Biochemist: The target is a ferroxidase from Nakaseomyces: MIRNILRRSAARVRIPVTSATCASRLVMSIRLATSTRYYSNGNEGGPAMTNGVQIPKEVLELPLQQYHQHSESFLEGLFDNLEELSENYPQHIPEVEYSHGVMSLTVAGVGTYVINKQPPNKQIWLSSPNSGPNRFDLYKGEWISLRNNETLLSVLDKELHDALPNDAEFKVESDQ

The starting minibinder is: QNFYEYKRKEIRKMSSEERKEALKQLEKWEKELERELEESGGDDDEAMNQYLRVVLVIARLEEAQ

Predicted structure:
């Protein structure tokens, strides 16, 4: 039943998701392969619907080159900001990494955030140990979750203020 | 959560052959998780978290080169 943690850290993912949701996965796979791409961007351009809200055209039509320019600039600025925060609060934020489009932020007592470019979807994805996974689209110059209209910066800012001392003075931003 | 992360320290101790083999296996799992995420229509939080952990370790392995 329990997989050895070492075997999972060799990055074997438990594929029981295929068995537990087999019927729904098969149906979803057929639809995704033939009609609707997951969050409809990258190569295919099919529409994505989230909570019944239509995806704005400027999100769907973002050129891939602009996606790379904006996402890399954003992640570099965010990394610099988080690195500075880690220097000021090393016991609370012992580690911040960024390479190959993937950023990790380790918060003591909370866990590790992972922030990743997703070029096929023209998105930035977040795995938060607090709020779970979320997907952000570039809309009007900000990386916004179309599920709940929060920006990636606002999610991090709120959660880091909860994790750091009450008197900590900072704002999570992506600029120099 | 039964995920394991290779830290940079652990990766630096790996031989070139070990890193190459780990990368090959992780890229296979990355593709499998991408399929799972496509099949679920984005509603599989566990698969998304696993996927992001896999891509983090891939990035660390590539950085070690």
């Amino acid at each position: 039943m329990i997989r050895n943690i070492l075997r999972r850290s060799a990055a074997r993912v438990r594929i029981p998701v295929t068995s537990a949701t087999c019927a729904s996965r098969l149906v979803m796979s057929i639809r995704l392969a033939t009609s609707t791409r997951y969050y409809s961007n990258g190569n295919e351009g099919g529409p994505a619907m989230t909570n019944g809200v239509q995806i704005p055209k400027e999100v769907l039509e973002l050129p891939l080159q602009q996606y790379h320019q904006h996402s890399e600039s954003f992640l570099e600025g965010l990394f610099d900001n988080l690195e500075e925060l880690s220097e000021n609060y090393p016991q609370h934020i012992p580690e911040v990494e960024y390479s190959h489009g993937v950023m990790s932020l380790t918060v003591a007592g909370v866990g590790t955030y992972v922030i990743n470019k997703q070029p096929p979807n023209k998105q930035i994805w977040l795995s938060s140990p607090n709020s779970g996974p979320n997907r952000f689209d570039l809309y009007k110059g900000e990386w916004i979750s179309l599920r709940n209209n929060e920006t990636l910066l606002s999610v991090l800012d709120k959660e880091l203020h909860d994790a750091l001392p009450n008197d900590a003075e900072f704002k999570v931003e992506s600029d120099q | 959560q039964n995920f394991y992360e290779y830290k940079r320290k652990e990766i630096r101790k790996m031989s070139s052959e070990e890193r190459k083999e780990a990368l090959k296996q992780l890229e296979k799992w990355e593709k499998e998780l991408e399929r799972e995420l496509e099949e679920s229509g984005g509603d599989d939080d566990e698969a998304m978290n696993q996927y992001l952990r896999v891509v983090l370790v891939i990035a660390r392995l590539e950085e070690a080169q």

Structural biologist: All the structures and binding outcomes we discuss are computed predictions, not measurements.

Biochemist: The first round gives the binder leucine in place of Asp45 and asparagine in place of Leu52. What happens?

Structural biologist: Both sit on helix 3. Asp45 rests against target Pro133, and Leu52 against the target's strand residues Val114, Asn116, Trp125, Leu126 and Ser127. The design ranks far lower, so the start remains the parent sequence. Leu45 still meets Pro133, but Asn52 keeps only Val114 and Ser127. Its hydrogen bond to Ser127 probably cannot repay the lost hydrophobic packing.

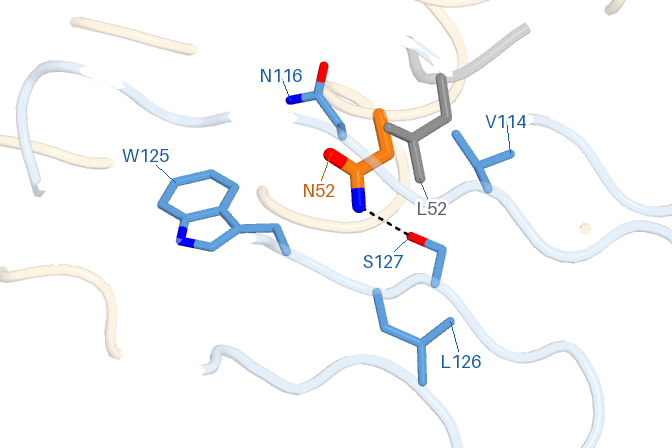
Asparagine (orange) in place of Leu52 (gray), with target Val114, Trp125 and Ser127 in blue. These views use one predicted model apiece and draw its polar contacts as dashes; the discussion ignores those that don't recur across predictions.

Biochemist: What about arginine in place of Glu36 and glutamate in place of Asp43?

Structural biologist: Glu36, on helix 2, forms a salt bridge with target Arg25, while Asp43, in a loop, has no stable partner. This pair is predicted to bind better and becomes the parent sequence. Arg36 makes no lasting contact, and the longer Glu43 reaches target Asn51. The binder also shifts, and neither change can be credited alone.

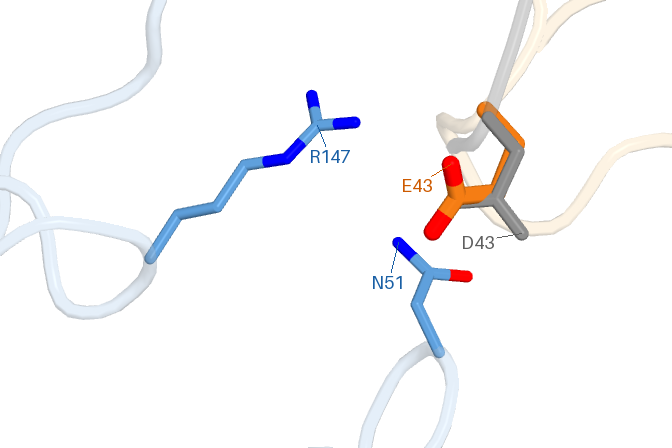
Glutamate in place of Asp43, with target Asn51 and Arg147 and the old binder overlaid on the new pose.

Biochemist: And aspartate in place of Met48, with glycine in place of Val55?

Structural biologist: On helix 3, Met48 lies against target Trp125, Pro133 and Arg135, and Val55 against target Val102. The result is predicted to be very damaging. Asp48 pairs with Arg135 but leaves Trp125, and Gly55 leaves Val102. Lost nonpolar contact is the likely cost, and glycine may also loosen the helix.

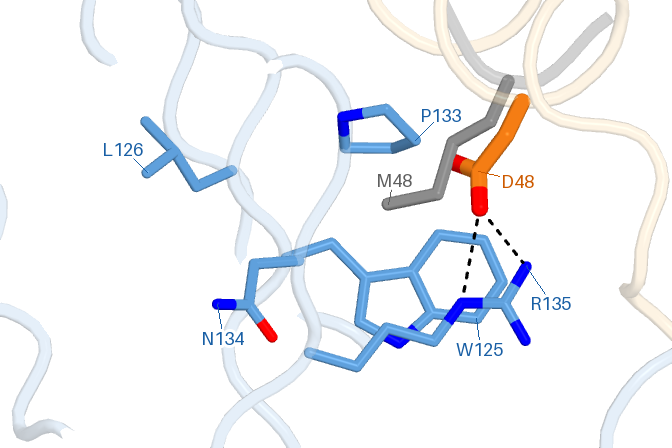
Aspartate in place of Met48, with target Trp125, Pro133 and Arg135.

Biochemist: How do aspartate in place of Glu34 and tyrosine in place of Arg53 fare?

Structural biologist: Glu34, on helix 2, has no regular partner. Arg53, on helix 3, touches target Val114 and hydrogen-bonds to target Ser127 and the Thr112 backbone. The ranking hardly moves, so the parent sequence stays. Tyr53 preserves those interactions and lies against Thr112 and Ser127, suggesting that arginine's charge is dispensable here.

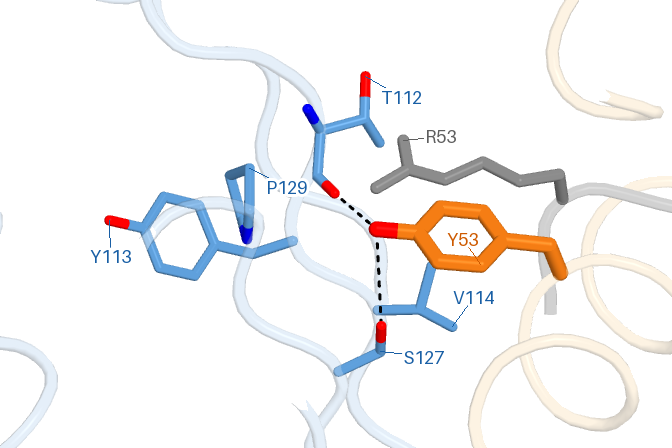
Tyrosine in place of Arg53, with target Thr112, Val114 and Ser127.

Biochemist: What follows from alanine in place of Lys31 and arginine in place of Glu62?

Structural biologist: Lys31, on helix 2, does not consistently reach the target, while Glu62, late in helix 3, leans on target His100. Both changes are predicted to be tolerated, but neither is kept. Ala31 gains no partner and Arg62 still meets His100, so that contact seems indifferent to charge.

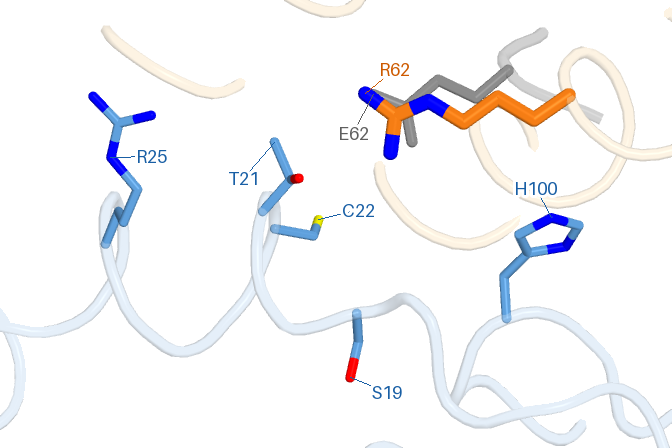
Arginine in place of Glu62, with target Arg25 and His100.

Biochemist: Suppose the binder has arginine in place of Gln25 and aspartate in place of Asn49?

Structural biologist: Binder Gln25, on helix 2, makes no persistent contact. Asn49, on helix 3, hydrogen-bonds to target Ser127 and touches target Pro133. This ranks about level with the parent sequence, which stands. Asp49 retains both interactions, probably because it matches asparagine in size and also accepts hydrogen bonds.

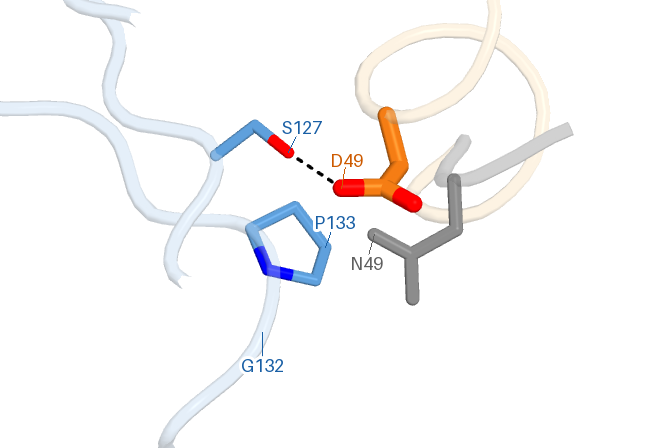
Aspartate in place of Asn49, with target Ser127, Gly132 and Pro133.

Biochemist: What of tyrosine in place of Asn49 and valine in place of Leu52?

Structural biologist: Asn49 has that bond to target Ser127, and Leu52 spans the target's strands from Val114 to Trp125. Predicted binding is far worse. Tyr49 touches Ser127 without the hydrogen bond, and Val52 reaches only Val114. The bulky ring, the shortened side chain or both could be responsible.

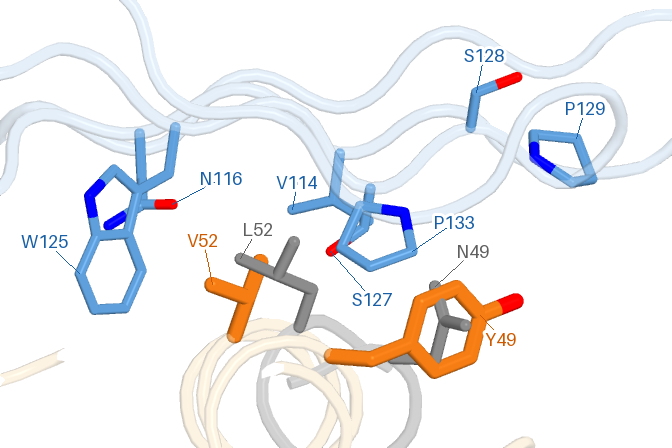
Valine in place of Leu52 and tyrosine in place of Asn49, with target Val114, Trp125 and Ser127.

Biochemist: And phenylalanine in place of Arg53, plus histidine in place of Leu56?

Structural biologist: Arg53 hydrogen-bonds to target Thr112 and Ser127, while Leu56, a helical turn along, covers target Val102, Ser104 and Val114. The design ranks lower. Phe53 still touches the target but cannot form those bonds, and His56 holds only Val114. Polar histidine plausibly suits this valine-rich patch less well than leucine.

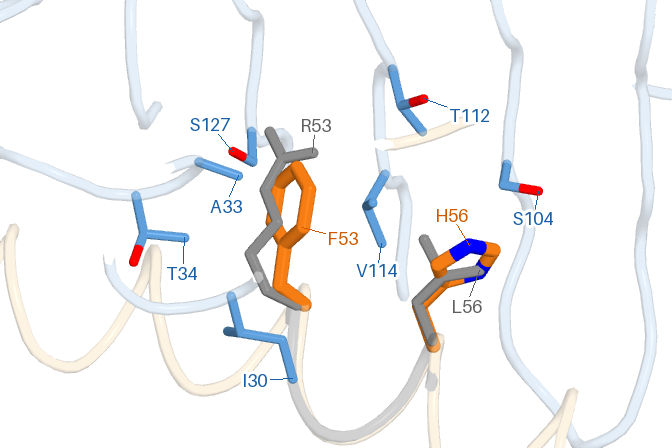
Phenylalanine in place of Arg53 and histidine in place of Leu56, old binder overlaid, with target Ser104, Thr112 and Val114.

Biochemist: How about methionine in place of Ile58 and arginine in place of Glu62?

Structural biologist: Ile58, on helix 3, lacks a steady partner, and Glu62 touches target His100. Predicted binding is essentially unchanged, and the parent sequence is retained. Met58 finds no partner and Arg62 keeps His100. Binder Tyr51 gains a hydrogen bond to target Gln118, without evident net benefit.

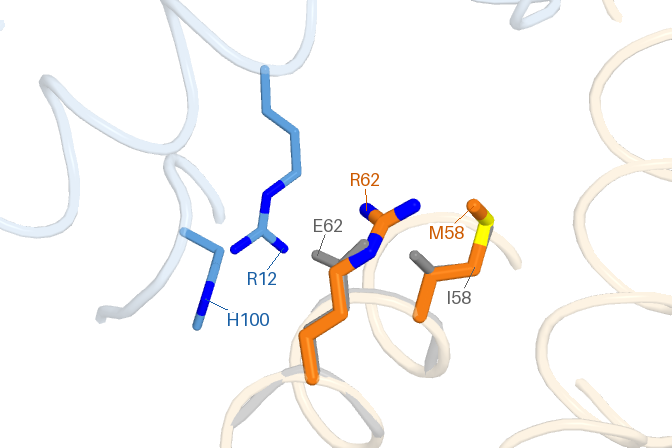
Arginine in place of Glu62 and methionine in place of Ile58, old binder overlaid, with target Arg12 and His100.

Biochemist: What do leucine in place of Glu43 and aspartate in place of Glu63 do?

Structural biologist: Glu43 touches target Asn51, and Glu63, near the binder's end, hydrogen-bonds to target Ser99. The pair is predicted to be tolerated and is not carried forward. Leu43 loses its contact, while Asp63 bonds to target Ser99 and His100. The Asn51 contact also vanishes in the earlier neutral rounds, so it probably matters little.

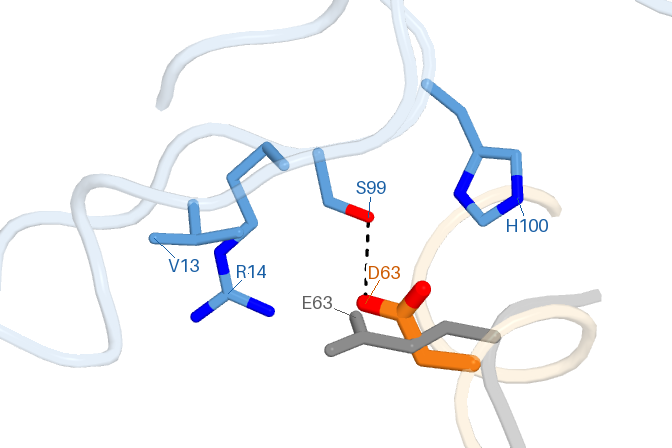
Aspartate in place of Glu63, with target Ser99 and His100.

Biochemist: Then glutamine in place of Glu30, with valine in place of Leu52?

Structural biologist: Glu30, on helix 2, has no settled contact, whereas Leu52 has its broad footing on the target's strands. This is predicted to bind worse. Gln30 gains a hydrogen bond to target Ser29, but Val52 loses target Asn116 and Leu126. Valine again looks too short to cover the site.

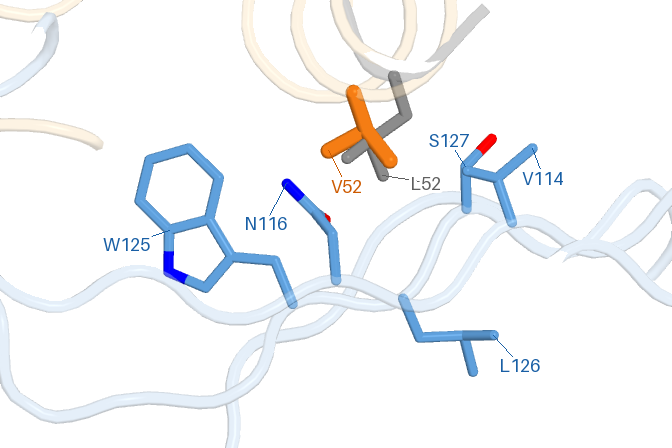
Valine in place of Leu52, with target Val114, Asn116, Trp125 and Leu126.

Biochemist: What about asparagine in place of Gly42 and isoleucine in place of Val55?

Structural biologist: Gly42, in the loop, hydrogen-bonds through its backbone to target Arg135, and Val55 touches target Val102. Together the changes are predicted to be advantageous, and both enter the parent sequence. The old contacts survive, while Asn42 adds target Trp125 and Ile55 adds target Asn116. Extra packing around binder Leu52's site probably helps, though their shares cannot be separated.

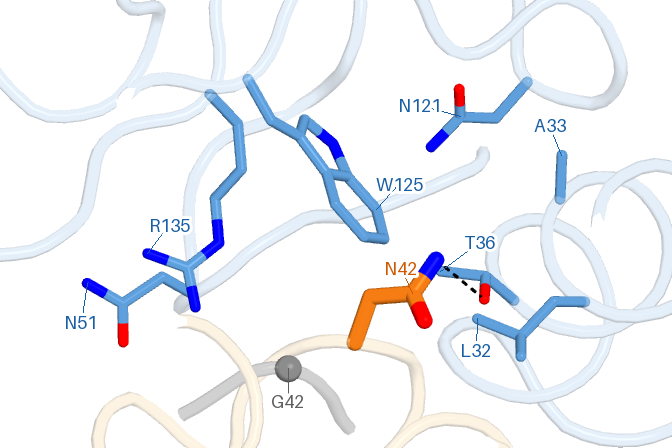
Asparagine in place of Gly42, with target Trp125 and Arg135.

Biochemist: And valine in place of Leu52, alongside isoleucine in place of Leu56?

Structural biologist: These leucines cover the target's strands from Val102 across to Trp125, sharing Val114. The variant ranks far lower. Val52 keeps only target Val114 and Ser127, and Ile56 only Val102. Both replacements are hydrophobic but branch next to the backbone, so shape and reach appear to matter.

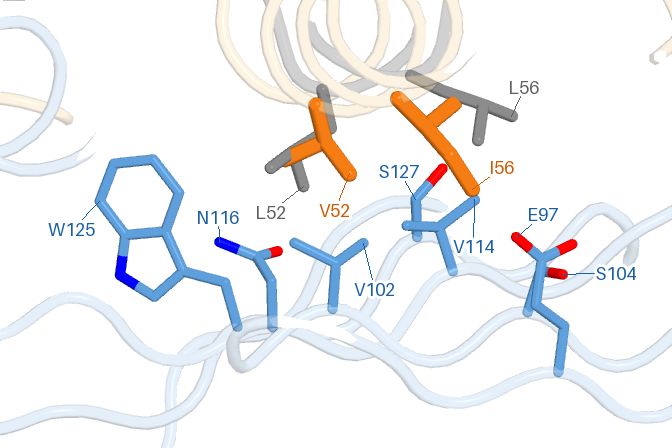
Valine in place of Leu52 and isoleucine in place of Leu56, with target Val102, Val114 and Trp125.

Biochemist: What comes of aspartate in place of Glu38 and alanine in place of Glu63?

Structural biologist: Glu38, on helix 2, only grazes target Leu32 and Ser35, and Glu63 now just brushes target Ser99 and His100. The design ranks about the same, leaving the parent sequence in place. Asp38 has no stable contact and Ala63 stays marginal, so there was probably little to lose.

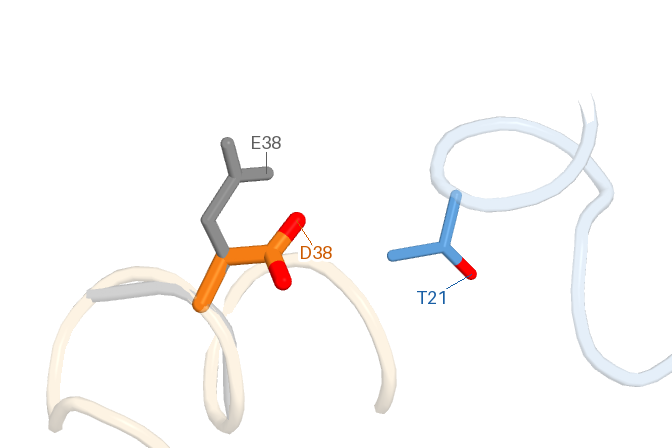
Aspartate in place of Glu38, old binder overlaid, with target Thr21.

Biochemist: How about serine in place of Glu38 and tryptophan in place of Leu52?

Structural biologist: Glu38 is peripheral, while Leu52 nestles among target Val114, Trp125 and their neighbours. The pair is predicted to be severely damaging and is dropped. Ser38 has no partner. Trp52 keeps target Asn116 but otherwise moves to target Ser29, Ile30 and Val102, suggesting that its ring is too large for leucine's place.

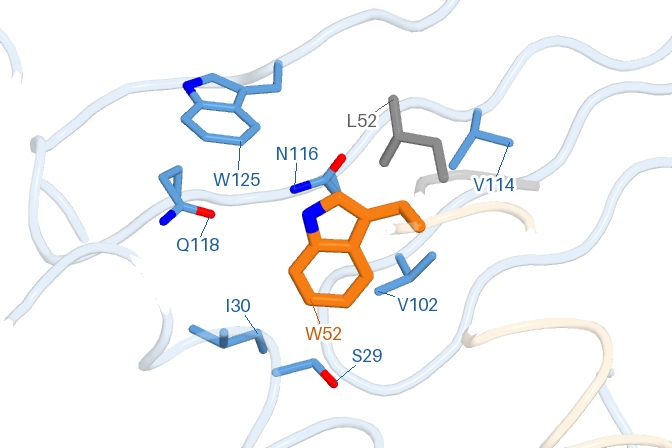
Tryptophan in place of Leu52, with target Ser29, Ile30, Val102 and Asn116.

Biochemist: And glutamate in place of Met48, with asparagine in place of Glu62?

Structural biologist: Met48 lies against target Trp125, Pro133 and Arg135, and Glu62 against target His100. This ranks lower than the parent sequence. Glu48 keeps Trp125 and Pro133 and forms a salt bridge with Arg135, but binder Asp45 loses its own bridge there, and Asn62 leaves His100. An acid may be costly against this largely nonpolar patch, although Asn62 could contribute.

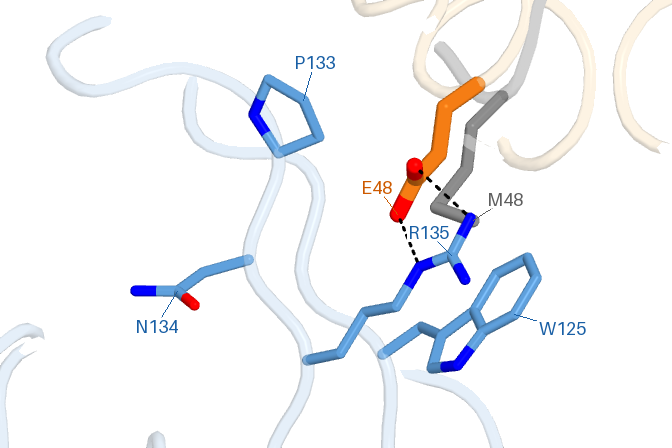
Glutamate in place of Met48, with target Trp125, Pro133 and Arg135.

Biochemist: Which design ranks highest overall?

Structural biologist: The one carrying Arg36, Asn42, Glu43 and Ile55. It has a confidently modelled interface and is predicted to bind far better than the start: QNFYEYKRKEIRKMSSEERKEALKQLEKWEKELERRLEESGNEDDEAMNQYLRVILVIARLEEAQ

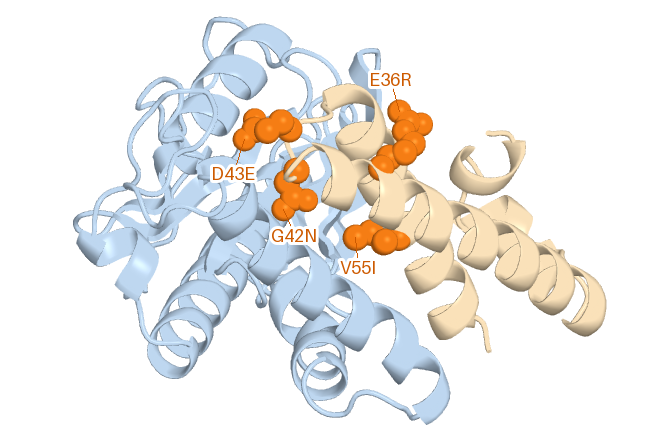
The final complex, with the target pale blue, the binder pale orange and side chains that differ from the start as orange spheres.

Biochemist: So what does this target want from a binder?

Structural biologist: The predictions favor a helix laying nonpolar side chains across the target's strands. Binder Leu52 is central, against target Val114 and Trp125. Around it, they favor methionine at 48 against target Trp125 and Pro133, and isoleucine at 55 and leucine at 56 over target Val102.

Beside that core, they favor hydrogen bonds to target Ser127 and Thr112, with asparagine or aspartate at binder position 49 and arginine or tyrosine at 53. In the final model, binder Asn42 adds contact with target Trp125, binder Arg8 and Arg60 pair with target Glu97, and binder Glu43 and Asp45 pair with target Arg147. Position 63 is permissive, and 62 accepts either charge.

Because the changes come in pairs, these individual preferences are inferences. Still, the predictions argue against a shorter, polar or much bulkier residue at 52, an acid at 48, and combinations that strip packing from 55 and 56 or hydrogen bonds from 49 and 53.